Designing a minibinder against a pyridoxamine 5'-phosphate oxidase family protein

A phenylalanine in a target loop, with an aspartate two residues along, is the landmark of this site. Around it lie leucines, further phenylalanines and an arginine. The target is a pyridoxamine 5'-phosphate oxidase family protein from Parvibaculaceae, possibly a single domain of it, and the binder has 83 residues. All structures and binding outcomes here are computed, and none has been checked by experiment.

Target sequence: MDNARAVRRILHEAGEGALGTLFPDGAPYVSLVTVATSPDGMPTFLLSRLALHTRNLHADPRASLLLRGSDAASPLEGTRVSLPGLIEPVDDPAIRQRFLARHPDATLFCDFADFGFYRLVPTSAHIISGFGRIADIEASAFLGATGG

Starting binder: DKEILKEFDELREESLKEFKEIGKQFDKDLKKNFKKFYDDMKKKFEKEKKEFKKAIKESSESEQRRKLRKLKRAFKALFDLIT

Computed backbone of the complex, before any changes:
């Protein structure tokens, strides 16, 4: 029923996810990343240019992010969201502030020369809730300013 | 006080060693970026040590230990983000 609310809740709560990026030959690469949100509800990241996923993104910005909800004891029975889209670098104090509030450990290294903030501009969300509940929604259904 | 500073220095040495080993994996195109990263790390450790020495006189041993654990956790997160 409230698929957009489910996506927004998971984005707020997850804190980490599996990020899919593309090798130069097009093969998929999956890595774990920490995740926060922008004021308009997009996933955000702090990434080092030394990391393989970041090098992949600078060659080809296509990506997909898998996030898990915390709504079930069993990982396979909870809500999950896949968010395809494009990842781009950002220079936005609100994104920095929100990321560091969510992940205070990153304050240690966020200003190192190789690190930068990035956001995923999603096209859609593929949602799996419990057994057999599957939905696809457009990004416009779940994006938008949440107020601080 | 001197015991916790020794633990800090051990964290520094272990972290620098681990990241130096990671740096051997980078090709020549990434070596310059890695050197900047390694220099940033060294500078950060020097800054944190100065702050830690100041805090030793102003905080309990339990607060000092908590700060050290937080720092260790943050460097672990950094390691995971590079690898």
């Amino acid at each position: 029923m409230d698929n957009a609310r489910a996506v927004r809740r998971i984005l707020h709560e997850a804190g980490e996810g599996a990020l899919g990026t593309l090798f130069p030959d097009g093969a998929p690469y999956v890595s774990l990343v920490t995740v926060a949100t922008s004021p308009d509800g997009m996933p955000t990241f702090l990434l080092s240019r030394l990391a393989l996923h970041t090098r992949n993104l600078h060659a080809d910005p296509r990506a997909s992010l898998l996030l898990r909800g915390s709504d079930a004891a069993s990982p396979l029975e909870g809500t999950r969201v896949s968010l395809p889209g494009l990842i781009e670098p950002v220079d936005d104090p609100a994104i920095r502030q929100r990321f560091l509030a969510r992940h205070p450990d990153a304050t240690l290294f966020c200003d190192f020369a190789d690190f930068g903030f990035y956001r995923l501009v999603p096209t859609s969300a593929h949602i799996i809730s419990g057994f057999g509940r599957i939905a696809d929604i457009e990004a416009s259904a779940f994006l938008g300013a949440t107020g601080g | 006080d001197k015991e916790i500073l020794k633990e800090f220095d051990e964290l520094r040495e272990e972290s620098l060693k681990e990241f130096k080993e990671i740096g051997k994996q980078f090709d020549k195109d990434l070596k310059k970026n890695f050197k900047k990263f390694y220099d940033d790390m060294k500078k950060k450790f020097e800054k944190e040590k100065k702050e830690f020495k100041k805090a030793i006189k102003e905080s309990s041993e339990s607060e000092q230990r908590r700060k050290l654990r937080k720092l260790k956790r943050a460097f672990k997160a950094l390691f995971d983000l590079i690898t």

In the starting model, the binder's second helix lies across the landmark, target F112, and reaches target L50, R55, L108, A113 and D114. Its third helix meets target L50, D105, L108, F109 and F115. Mutations are always in the binder, and each mutant is compared with the template, meaning the best design so far.

What does L30M+K70R+L78Y do to predicted binding?

Result: It weakens predicted binding sharply. In the third helix, Y78 keeps the leucine's contacts with target F109 and F115 and adds target F112, while binder F37 and D40 lose hold of that same ring. The bulky tyrosine may be crowding its neighbours. M30 adds target L50 to its contact with R55, and R70 gives up a faint touch on target D105. With three mutations, the blame cannot be assigned to one.

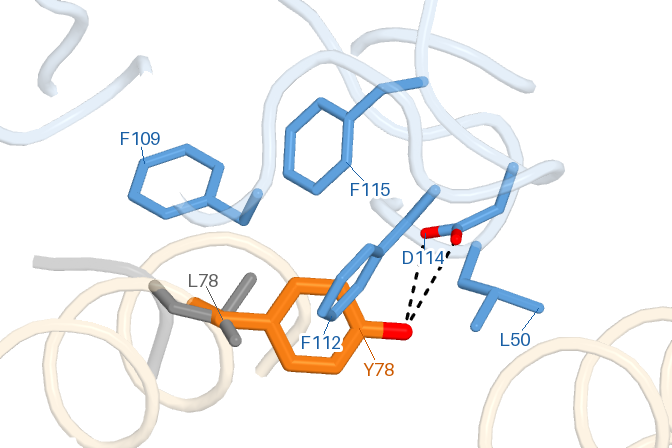
L78Y beside target F109, F112 and F115, with the old side chain gray, the new one orange and target residues blue. These views use one predicted model apiece and draw its polar contacts as dashes; some don't hold up in repeat predictions, and the text doesn't count them.

What is the expected binding outcome of L78E?

Result: Probably much diminished binding. Glutamate still lies against target F109 and F115, but it puts a charge between aromatic rings, where shedding water is likely to be costly. Binder R73 and A74 also lose contact with target D105, including the R73 salt bridge. This single mutation suggests that position 78 needs a nonpolar side chain.

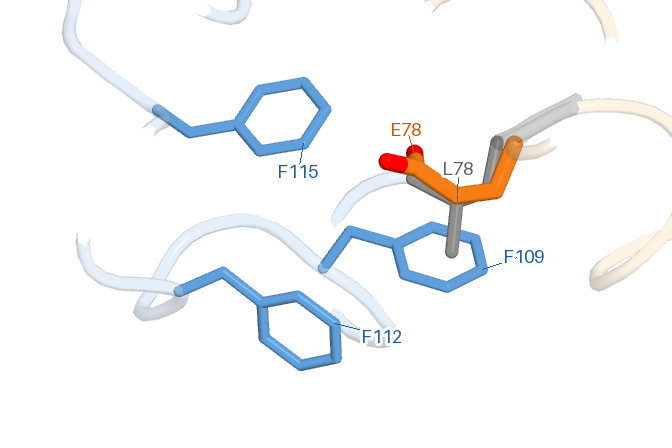
L78E with target F109, F112 and F115.

Suppose someone swaps in M41L+T83Q. Is that a predicted upgrade for binding?

Result: Yes, a predicted upgrade. In the second helix, L41 rests on target F112 as methionine does, and its less flexible side chain may be cheaper to hold in place. At the binder's tail, Q83 brushes target A51 and L52, where threonine has no lasting contact. Either mutation could supply the gain, and both enter the template.

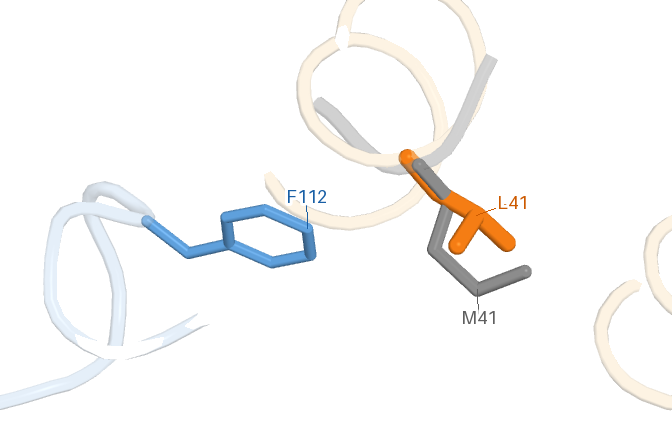
M41L with target F112.

Does F37M+D40M sacrifice predicted binding strength?

Result: Yes, a great deal of predicted strength is sacrificed. Both positions are in the second helix. M37 keeps the phenylalanine's contacts with target L50, F112 and D114 and even adds F115, but it has no broad, rigid face. M40 stays on target F112 and removes a like charge near D114, yet loses the aspartate's hydrogen bond to the target A113 backbone. Binder K44 also loses a hydrogen bond to the target L108 backbone. The missing ring and bonds may all contribute.

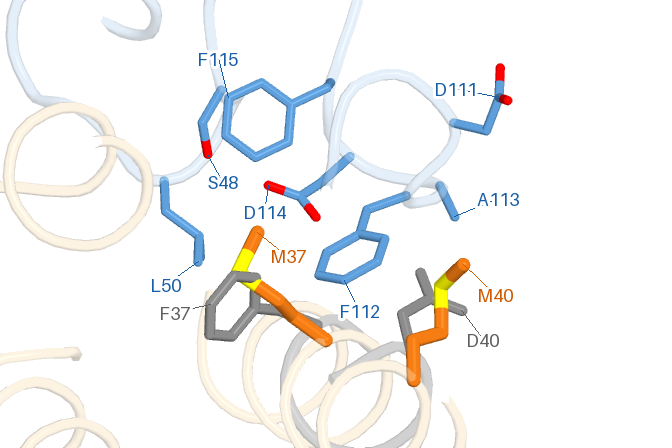
F37M and D40M with target L50, F112, A113, D114 and F115.

How is F26W+L30A predicted to affect complex formation with the target?

Result: Complex formation is predicted to be strongly disfavoured. W26, in a binder loop, sits on target L50 as phenylalanine does. A30 loses the leucine's contact with target R55 and only grazes L50. Alanine may leave a gap at this edge, or tryptophan may fit awkwardly, and the pair does not separate those possibilities.

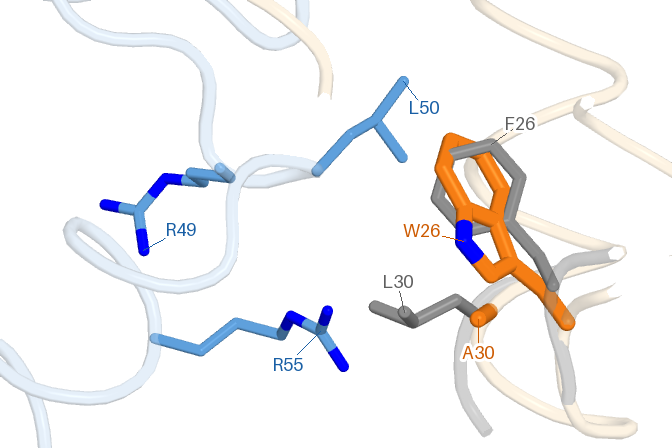
F26W and L30A with target R49, L50 and R55.

Is there any predicted binding benefit from L81M?

Result: Yes, a predicted benefit. Near the end of the third helix, methionine keeps the leucine's contacts with target F109 and F115 and also reaches L46, on a target strand. Its longer, unbranched side chain appears to fill this hydrophobic recess more fully. The gain belongs to this mutation alone, and L81M joins the template.

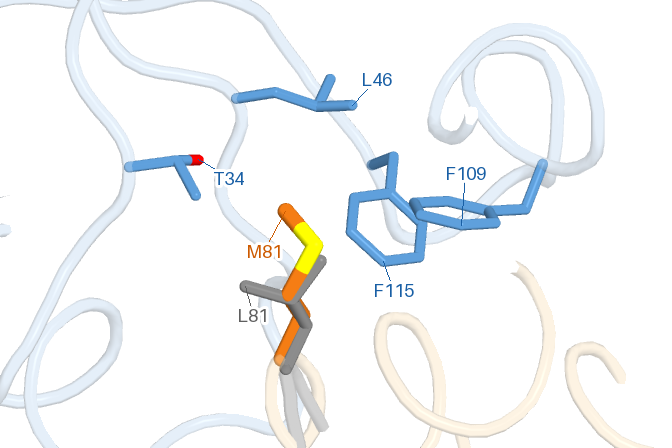
L81M with target T34, L46, F109 and F115.

What does F26L+K70T+A77E do to predicted binding?

Result: Nothing notable, as predicted binding holds steady. L26 has a lighter contact with target L50 than phenylalanine has, and T70, like lysine, only skims target D105. E77 keeps the alanine's contact with target F109 but brings a negative charge near D105. These apparent drawbacks seem tolerable together, though the template stays as it is.

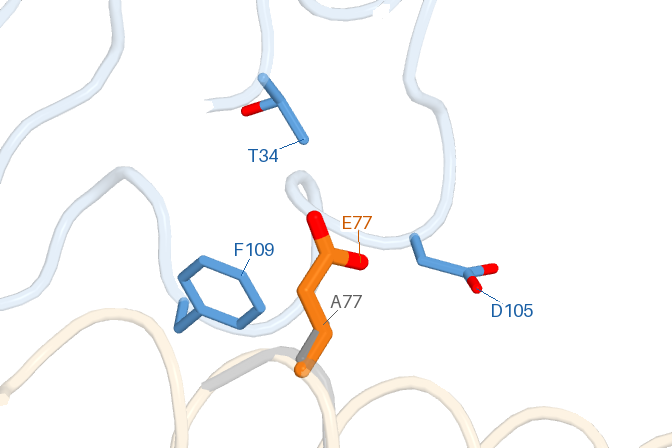
A77E with target T34, D105 and F109.

What is the expected binding outcome of F37H+E51K+L78A?

Result: Probably diminished binding. H37 retains target L50, F112 and D114 and adds a hydrogen bond to D114, but its ring is smaller and more polar. A78 touches target F109 and no longer reaches F115. Binder position 51 has no regular target contact in either form. The backbone hydrogen bond that the template makes between binder Q83 and target L52 also disappears. Poorer hydrophobic filling plausibly outweighs the new bond.

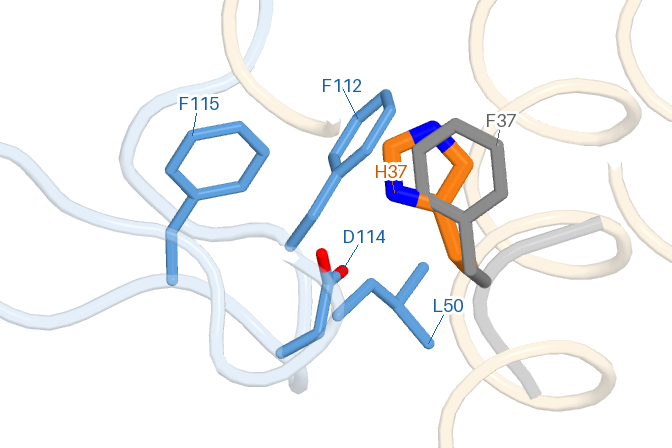
F37H with target L50, F112, D114 and F115.

Suppose someone swaps in K28E+L30V+K67R. Is that a predicted upgrade for binding?

Result: No, the prediction is more of a wash. Binder positions 28 and 67 stay clear of the target before and after. V30 keeps the leucine's contact with target R55 and adds L50, so a smaller branched side chain seems adequate here. The template is unchanged.

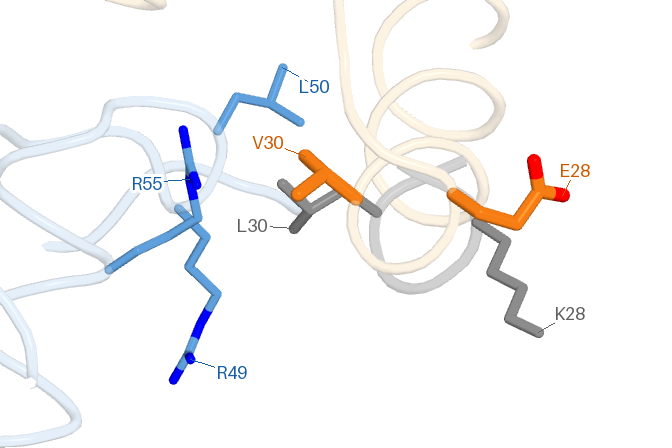
L30V and K28E with target R49, L50 and R55.

Does L30V+S62K sacrifice predicted binding strength?

Result: No, predicted strength is preserved. Valine again takes over the leucine's contact with target R55, this time without L50, and binder position 62 makes no sustained contact as serine or lysine. Two neutral mutants now suggest that valine and leucine are about equivalent at position 30. Neither mutation is carried forward.

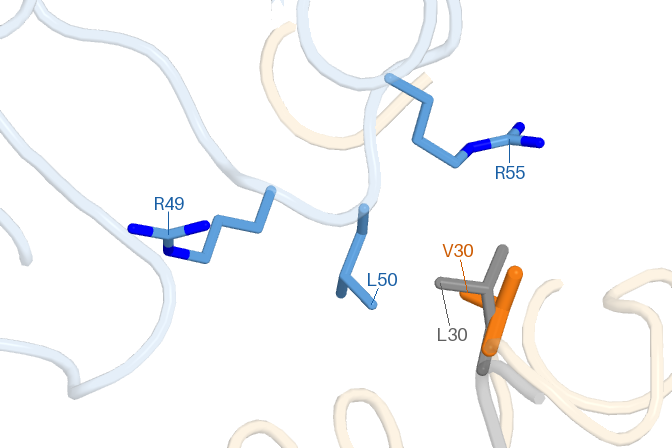
L30V with target R49, L50 and R55.

How is A74E+F75L predicted to affect complex formation with the target?

Result: It is predicted to leave complex formation essentially unaffected. In the third helix, E74 keeps the alanine's contacts with target D105 and L108, and L75 replaces phenylalanine against target L108. An aromatic ring seems dispensable at 75. The contacts do not explain why an acid is tolerated so close to D105. The template stays.

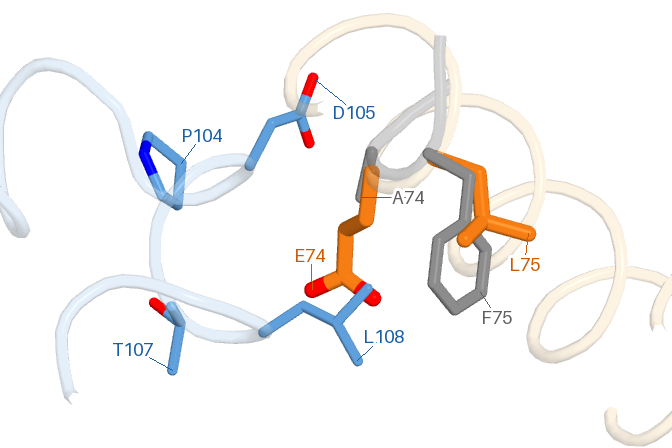
A74E and F75L with target D105 and L108.

Is there any predicted binding benefit from F37Y?

Result: None, and it is predicted to be a serious liability. Tyrosine adds only a hydroxyl group, yet Y37 loses target F112 and touches A113 instead, while keeping L50 and D114. The hydroxyl probably forces the ring out of a close fit. Together with the methionine and histidine mutants, this suggests that the spot suits a full-sized, wholly nonpolar ring.

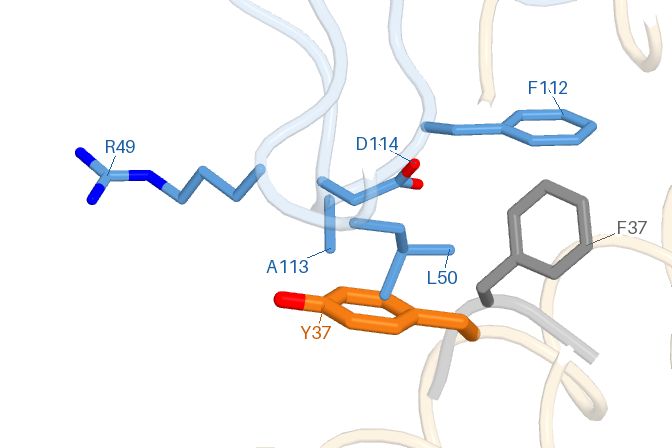
F37Y with target L50, F112, A113 and D114.

What does D40L+Q83Y do to predicted binding?

Result: It weakens predicted binding greatly. L40 cannot make the aspartate's hydrogen bond to the target A113 backbone and has only glancing contact with F112 and A113. Y83 loses the backbone hydrogen bond with target L52 and merely brushes target Y29, while binder I82 slips off target L50. As with D40M, removing the like charge near target D114 brings no net gain, although neither mutant tests position 40 alone.

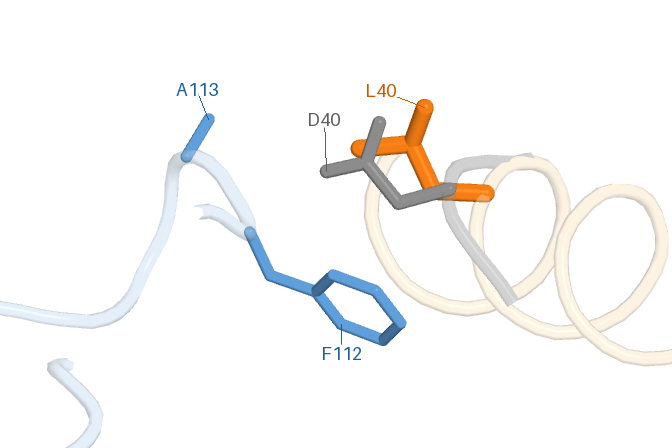
D40L with target F112 and A113.

What is the expected binding outcome of L30Q+L78M+I82Y?

Result: Probably diminished binding. Q30 stays on target R55, and M78 keeps target F109 but trades F115 for F112. Y82 retains the isoleucine's contacts with target S48, L50 and F115 and adds a hydrogen bond to D114. Meanwhile, binder D40 loses its bond to target A113, and binder M81 loses target L46. The reshaped third helix may be unsettling contacts worth more than the one it gains.

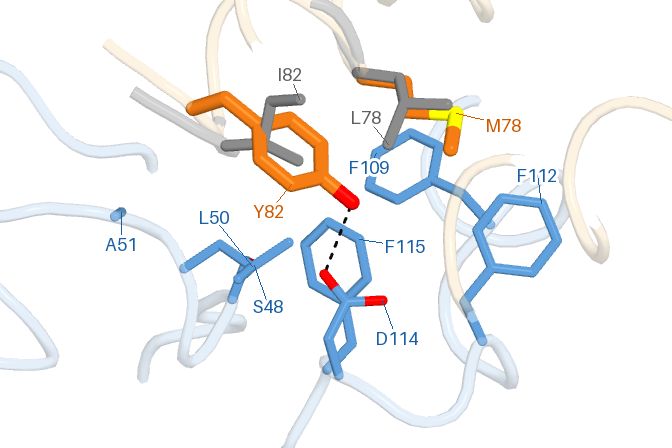
I82Y and L78M with target S48, L50, F109, F112, D114 and F115.

Suppose someone swaps in L30E+K36I+Q83R. Is that a predicted upgrade for binding?

Result: No, a predicted downgrade. E30 keeps the contact with target R55 and forms a salt bridge with it, while I36, like lysine, just grazes target A113. R83 loses the backbone hydrogen bond with target L52 and finds no stable replacement. The salt bridge may be too weak to make up for a looser tail or for losing the nonpolar side chain at 30.

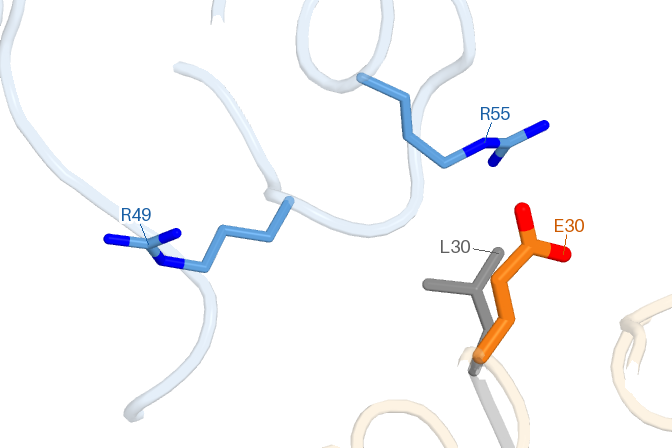
L30E with target R49 and R55.

Does N33T+K44M+A77K sacrifice predicted binding strength?

Result: No, predicted strength improves. T33 settles against target L50, which asparagine hardly reaches. M44 keeps target F112 but gives up the lysine's contact and backbone hydrogen bond with L108, and binder A74 and F75 also leave that leucine. K77 trades the alanine's contact with target F109 for a salt bridge with D105. Better nonpolar contact and the new charge pair plausibly outweigh the losses, though no single mutation can be credited. All three enter the template.

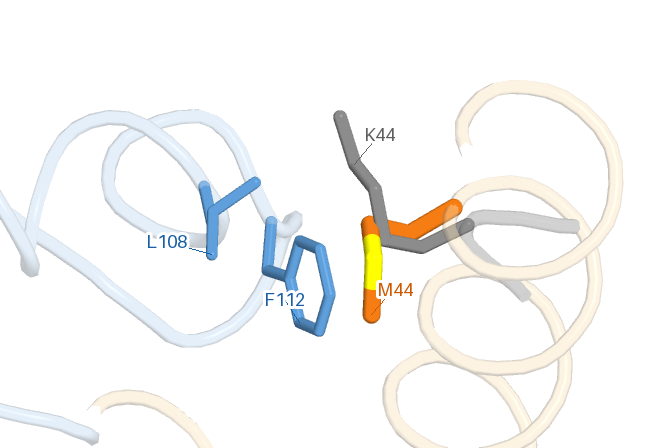
K44M with target L108 and F112.

This mutant is the best design overall, carrying N33T+M41L+K44M+A77K+L81M+T83Q. It is predicted to bind far better than the starting binder, and its interface is modelled with confidence.

Final binder: DKEILKEFDELREESLKEFKEIGKQFDKDLKKTFKKFYDDLKKMFEKEKKEFKKAIKESSESEQRRKLRKLKRAFKKLFDMIQ

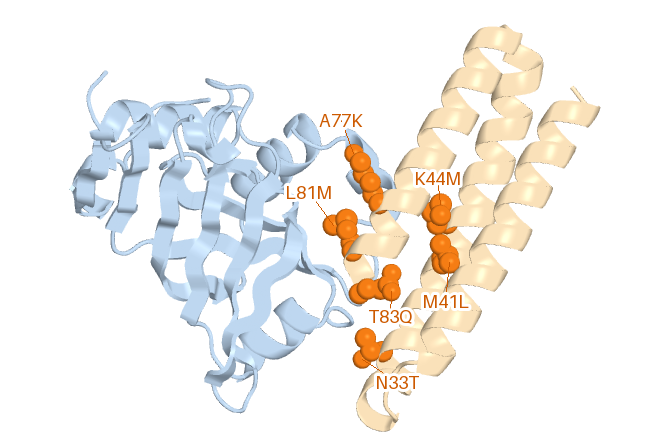
The whole final complex, with the target pale blue, the binder pale orange and side chains that differ from the start as orange spheres.

The predictions favour a closely fitted hydrophobic core. Binder position 37 is best as phenylalanine, spanning target L50 and F112, and position 78 as leucine, against target F109 and F115. Methionine at 81 extends the core to target L46, the only gain traced to a single mutation. The best design also has isoleucine at 82 on target L50 and F115, leucine at 41 and methionine at 44 on target F112, and threonine at 33 on target L50.

Around this core, the models favour aspartate at 40 for its hydrogen bond to target A113, glutamine at 83 with its backbone bonded to target L52, and basic residues at 73 and 77 facing target D105, though none of these is tested alone. Position 30 takes leucine or valine, and positions 26, 70, 74 and 75 show some latitude. The clearest things to avoid are a hydroxyl on the ring at 37 and a negative charge at 78. The predictions also discourage resizing 78, making 40 hydrophobic, or giving up a good nonpolar fit for an extra hydrogen bond or salt bridge.